Researcher: The target is a tail assembly chaperone from Thermotogae. Its site is largely helical, with an adjoining loop, and mixes hydrophobic and charged side chains.

Target sequence: MKHEIITPFYRKTVRINEYNVTFKPLPGSKIFLLSPALKIAPKLEKGGIDLTTEELDAVLSLAEAVIDSWDFGPEKGEVLKVTKENIGLFQFTDLMKILTNSIMMAFPKGELEDFPEGSEKEQKTITKS

Starting minibinder: SDEEKIIEELAEKIFEPLEKYSPGTILVILAELLQAAVENGNKVAAELVYALLEKFNEYLEKQ

Structure prediction before any mutation:
Amino acid sequence: MKHEIITPFYRKTVRINEYNVTFKPLPGSKIFLLSPALKIAPKLEKGGIDLTTEELDAVLSLAEAVIDSWDFGPEKGEVLKVTKENIGLFQFTDLMKILTNSIMMAFPKGELEDFPEGSEKEQKTITKS
Amino acid sequence: SDEEKIIEELAEKIFEPLEKYSPGTILVILAELLQAAVENGNKVAAELVYALLEKFNEYLEKQ
């Protein structure tokens, strides 16, 4: 039996549009953000026309929890602070890519290499009991 | 490594049929498979789904 702590220092950098966005692992205490954001994925491909304010906030909340840093900002000026407001400046097609990588950060690659030997009574962010 | 190459090649073959579905549907499918692989402690399946998600990232870039 083994329970591994998610490695908090794993980072993944992804090119989104012209910007580099660095993701960090989703903290276990915030796993509840995952399901609501995932449910709106089909609406993002439609340009967000049918999104409610609450649905958009679900995606932005998850993204805010997993975006560690980025070089997003004006060409000459300071990099924008990572906030829901600034994440919301991305086009909806770019938000789909952000959401995809946010999902991957719920199960970061470092955790995969340290996978426990089985699925016995392992406590993760989401378990079936 | 040879295992990583095999997984990558398999991911490519699996992803092609997925392209007939909408991007949102693809993401939901892959996310649920990843969660299931992790819950079952299936390292190979989890690595495969992770490779599929990387293919999905590339697919989104080309759209």

How do they meet?

Modeller: Binder helix 2 lies against target L38, I103 and F107. Helix 3 covers target M96, T100 and M104, with salt bridges to K12 and K97. Every structure and effect on binding here is computed rather than measured.

Researcher: Quick check on N57L: gain, loss, or wash?

Modeller: A predicted gain, so it becomes the current lead. In helix 3, asparagine hydrogen-bonds to target N101; leucine instead rests against K97, T100 and N101. The broader nonpolar contact probably outweighs the lost bond.

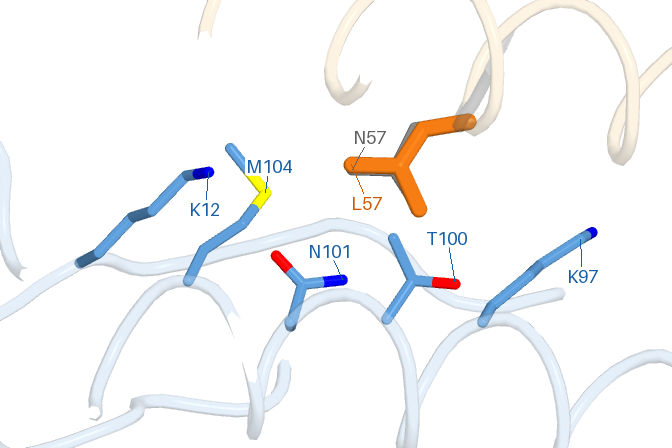
N57L near target K97, T100 and N101, with the old side chain gray, the new orange and target residues blue. Each close-up shows one of several predicted models, with close polar atoms joined by dashes; some don't hold up in repeat predictions, and the text doesn't count them.

Researcher: Should I prioritize V38I+V44R+E54I?

Modeller: No, predicted binding falls sharply, with no reliable placement of the binder. In the lead, binder V38 touches target F107, binder V44 has no steady contact, and binder E54 meets target K12 and M104. Losing the K12 salt bridge may hurt, but no mutation is isolated.

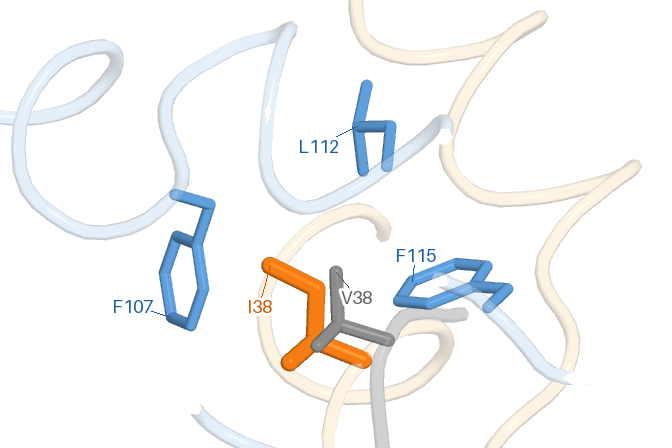
V38I overlaid on the earlier pose, near target F107, L112 and F115.

Researcher: Would L34F+E54D+L57I be worth keeping?

Modeller: No, modelled binding declines greatly, and the pose is uncertain. These positions normally contact target F107, K12 and T100, respectively. Each replacement keeps similar chemistry but changes shape or reach, and any could be responsible.

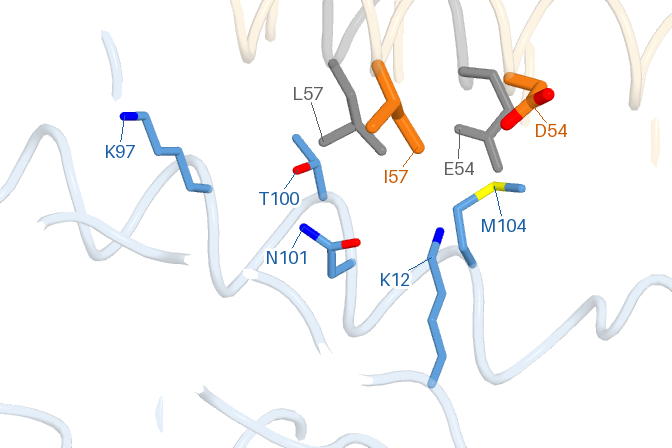
L57I and E54D near target K12, T100 and M104.

Researcher: Is L34E+Q35R+E61K a gain, loss, or wash?

Modeller: A large predicted loss, without a dependable pose. Two helix 2 residues touching target F107 become charged, while lysine replaces the glutamate paired with target K97. Both poor hydrophobic matching and repulsion are plausible.

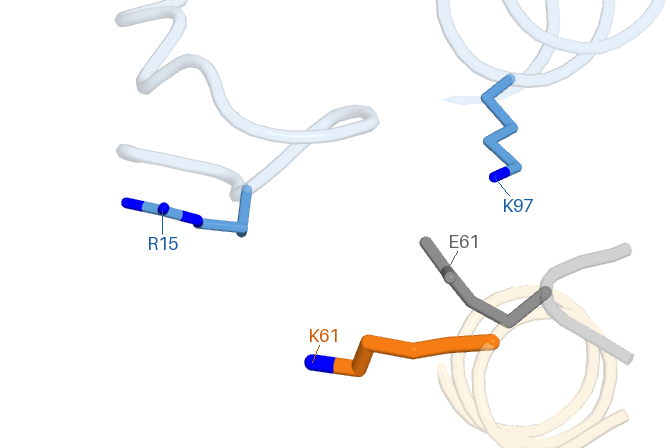
E61K overlaid on the earlier pose, near target R15 and K97.

Researcher: Does E47D deserve priority?

Modeller: Not particularly; predicted binding is about unchanged, and the lead stays. This helix 3 glutamate has no steady contact, and aspartate only grazes target K109. Binder K43 picks up target E113 without evident benefit.

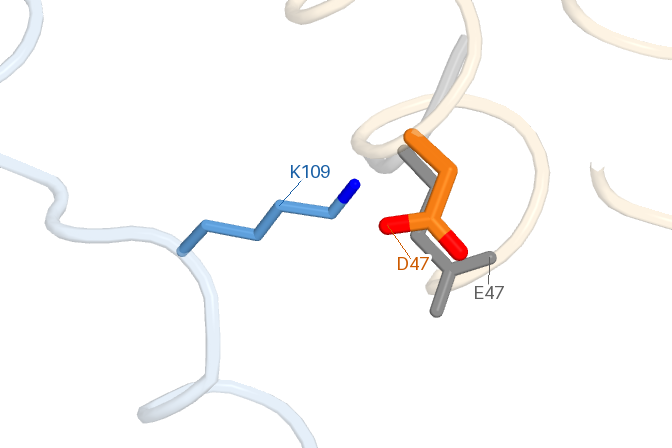
E47D beside target K109.

Researcher: If K43M were adopted, would it be worth keeping?

Modeller: No, computed binding drops steeply. Lysine in helix 3 touches target F115; methionine keeps that and adds E113, so the contacts don't explain the drop. Positive charge may matter near this acidic stretch of the target.

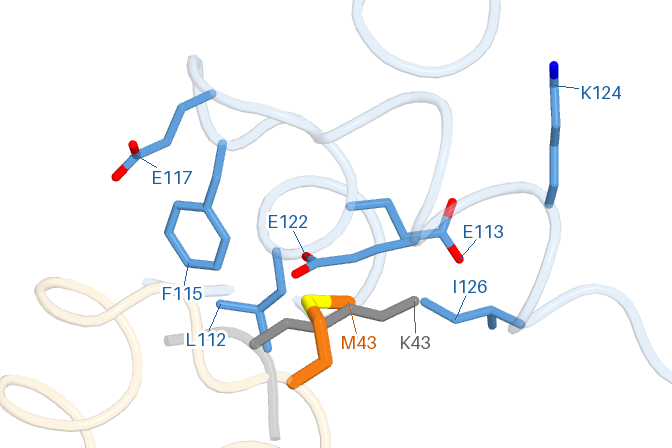
K43M near target E113, F115 and E117.

Researcher: Gain, loss, or wash for F56K?

Modeller: A large predicted loss. The helix 3 phenylalanine rests on target T100, whereas the lysine variant cannot be placed reliably. A flexible, charged chain probably substitutes poorly for the ring.

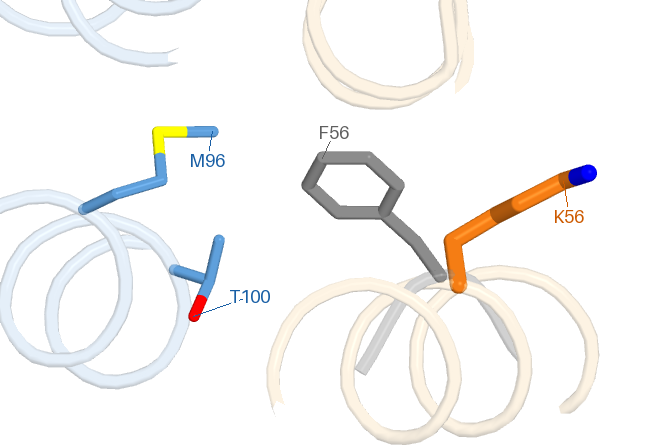
F56K near target M96 and T100.

Researcher: Should I prioritize L27M?

Modeller: No, expected binding falls. From helix 2, leucine contacts target L99, T100 and I103. Methionine adds target L38 and M96 but gives up T100. Leucine's compact branching may fit this hydrophobic patch better.

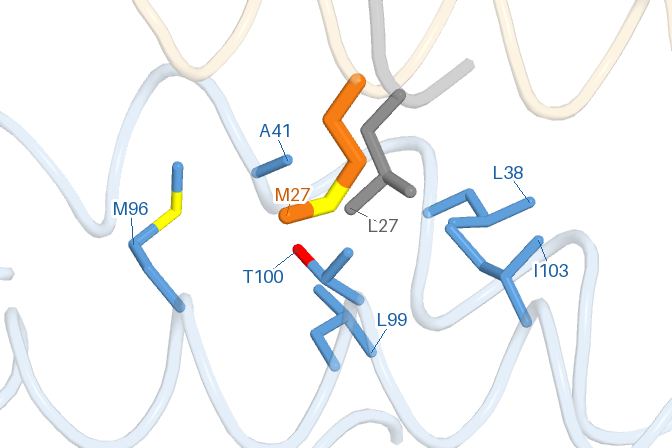
L27M among target L38, M96, L99, T100 and I103.

Researcher: Would G24Y be worth adopting?

Modeller: No, predicted binding declines sharply, and no trustworthy pose emerges. Glycine's backbone in helix 2 hydrogen-bonds to target E45. That close approach likely leaves no room for tyrosine.

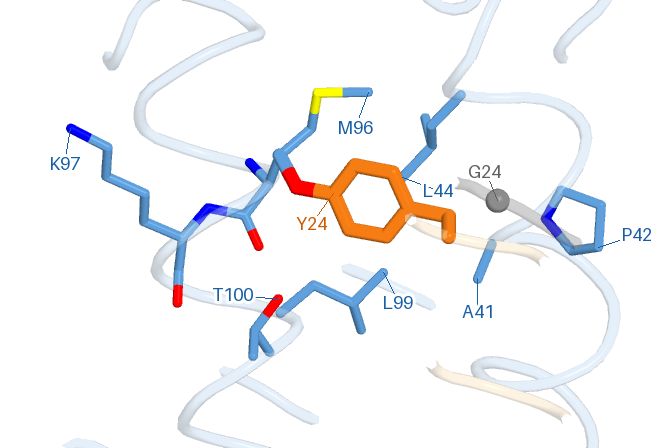
G24Y near target A41, P42 and M96.

Researcher: Quick check on L57E: which way does it go?

Modeller: A predicted loss. Glutamate trades leucine's packing for a hydrogen bond to target N101 and a salt bridge to K12. Meanwhile, binder E54 and E61 lose their bridges to target K12 and K97, suggesting that the new charge disrupts existing pairings.

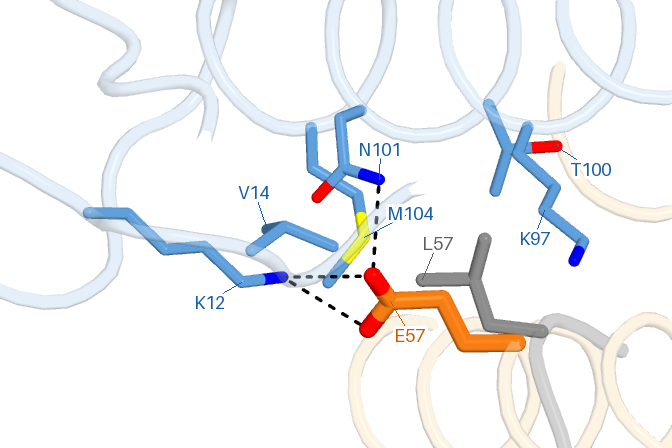
L57E near target K12, K97 and N101.

Researcher: Should L27A+V38I+L53F be high on my list?

Modeller: No, modelled binding falls steeply, leaving the pose unresolved. The original residues touch target I103, F107 and M104, respectively. Shrinking one while enlarging two may spoil the fit, though their effects cannot be separated.

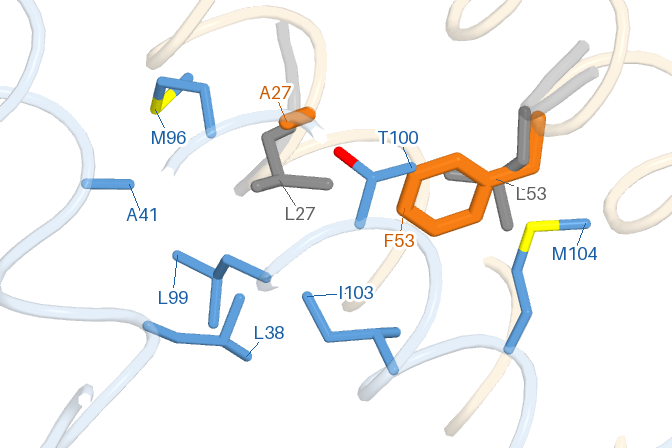
L27A and L53F overlaid on the earlier pose, near target L99, I103 and M104.

Researcher: Would you keep Y50T?

Modeller: No, predicted binding is much weaker. The helix 3 tyrosine spans target M104, K109 and L112. Threonine is probably too short for that, although its variant has no reliable pose to inspect.

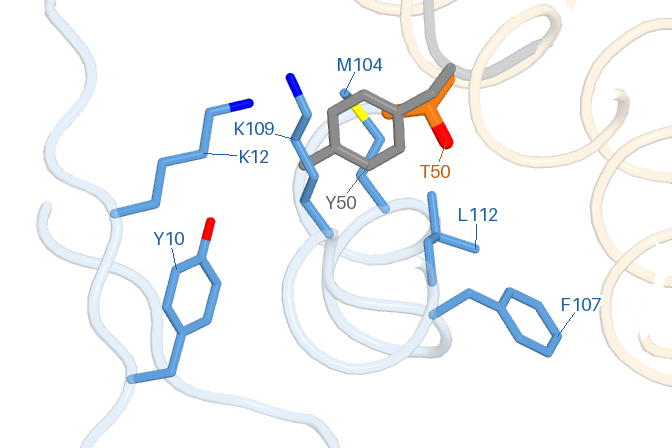
Y50T overlaid on the earlier pose, near target M104, K109 and L112.

Researcher: K43R+L53M+E61D: gain, loss, or wash?

Modeller: A predicted gain, and all three helix 3 mutations join N57L in the current lead. Binder position 43 stays positive and shifts from target F115 to L112. Methionine keeps target M104 and adds I103, while aspartate preserves the bridge to target K97. None can take the credit alone.

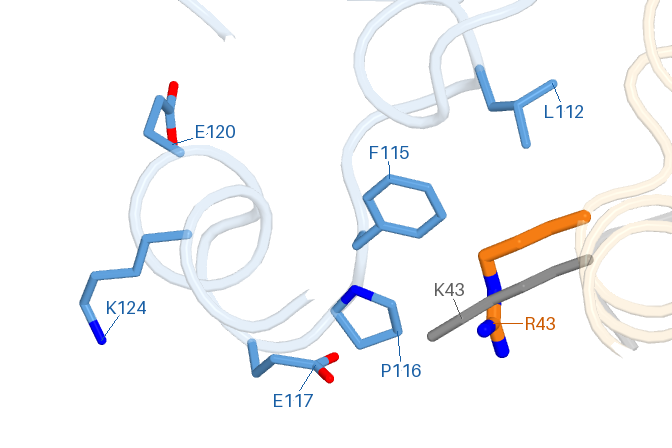
K43R near target L112, F115 and E117.

Researcher: Should I prioritize A31V+R43F+F56L?

Modeller: No, computed binding falls greatly, with no convincing pose. Binder A31 sits against target L38 and I103, where valine might crowd. The variant also removes the charge beside target L112 and the ring on target T100, so the cause is unclear.

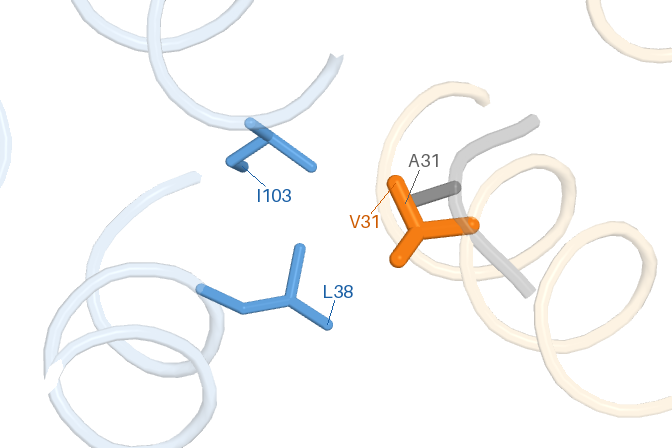
A31V beside target L38 and I103.

Researcher: If Y50R were adopted, would it be worth keeping?

Modeller: Yes, predicted binding improves greatly, making this the current lead. Tyrosine in the preceding lead touches target M104 and K109 and hydrogen-bonds to the backbones of F107 and K109. Arginine retains only the F107 bond and K109 packing, and binder P23 and A46 lose contact with target E45 and L112. The contacts don't explain the gain, though arginine shares the reach that threonine lacks.

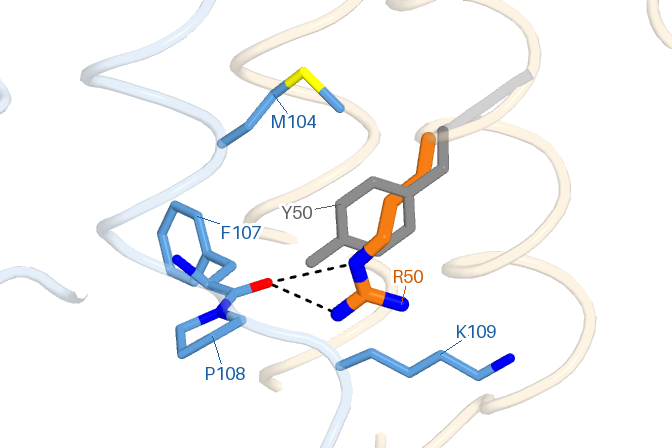
Y50R near target M104, F107, P108 and K109.

Researcher: Is L27F a gain, loss, or wash?

Modeller: A large predicted loss. Phenylalanine keeps leucine's partners and adds target L38, A41 and M96, but binder V28 loses target L38. The ring may push its own helix out of position.

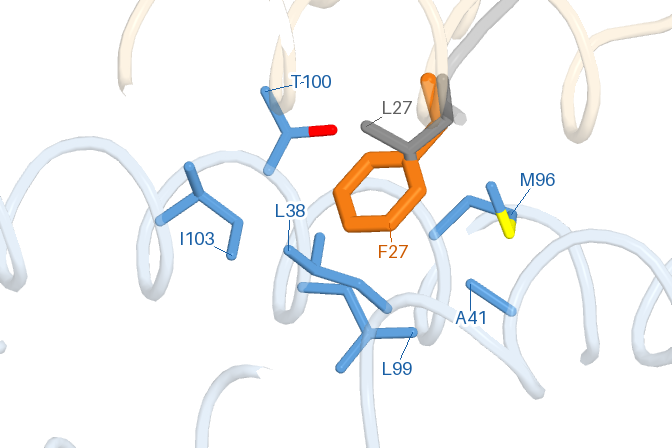
L27F among target L38, A41, M96 and I103.

Researcher: Should I give V38E priority?

Modeller: No, expected binding falls sharply. Both side chains reach target F107 from helix 2, but holding a carboxylate against that ring probably costs favorable contact with water.

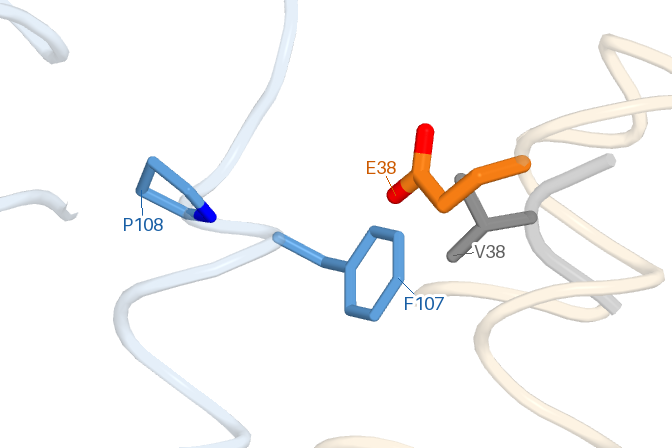
V38E beside target F107 and P108.

Researcher: Which design comes out best overall?

Modeller: The one carrying K43R+Y50R+L53M+N57L+E61D. It is predicted to bind far better than the start, with a confidently modelled interface.

Final sequence: SDEEKIIEELAEKIFEPLEKYSPGTILVILAELLQAAVENGNRVAAELVRALMEKFLEYLDKQ

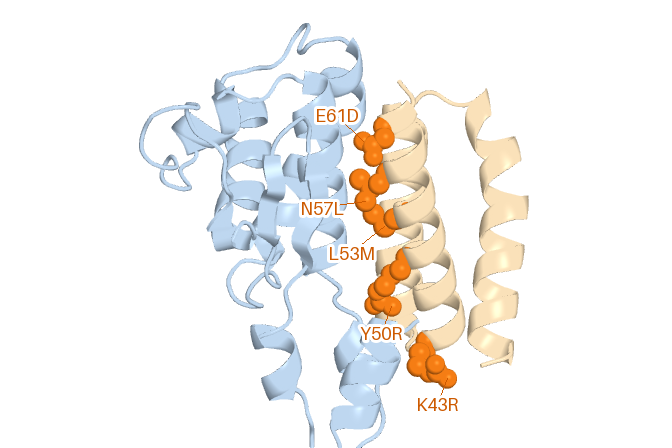
The final complex, with the target pale blue, the binder pale orange and side chains differing from the start as orange spheres.

Researcher: What does this target want from a binder?

Modeller: The predictions favor a closely fitted hydrophobic center. On binder helix 2, that means leucine at 27 against target L99, T100 and I103, tiny glycine at 24 beside target E45, and valine at 38 on target F107. Binder V28, A31, L34 and Q35 complete that face, though none is varied alone.

On helix 3, they favor phenylalanine at 56 and leucine at 57 over target T100, and a long arginine at 50 reaching the backbone of target F107. Binder R43, M53 and D61 are favored as a group, and the best model has salt bridges from binder E47, E54 and D61 to target K109, K12 and K97, respectively.

They disfavor extra bulk at binder positions 24 and 27, a short side chain at 50, losing the positive charge at 43, and the charges tried at 38, 56 and 57. Touching more target residues does not by itself improve predicted binding, particularly when neighboring contacts are lost in exchange.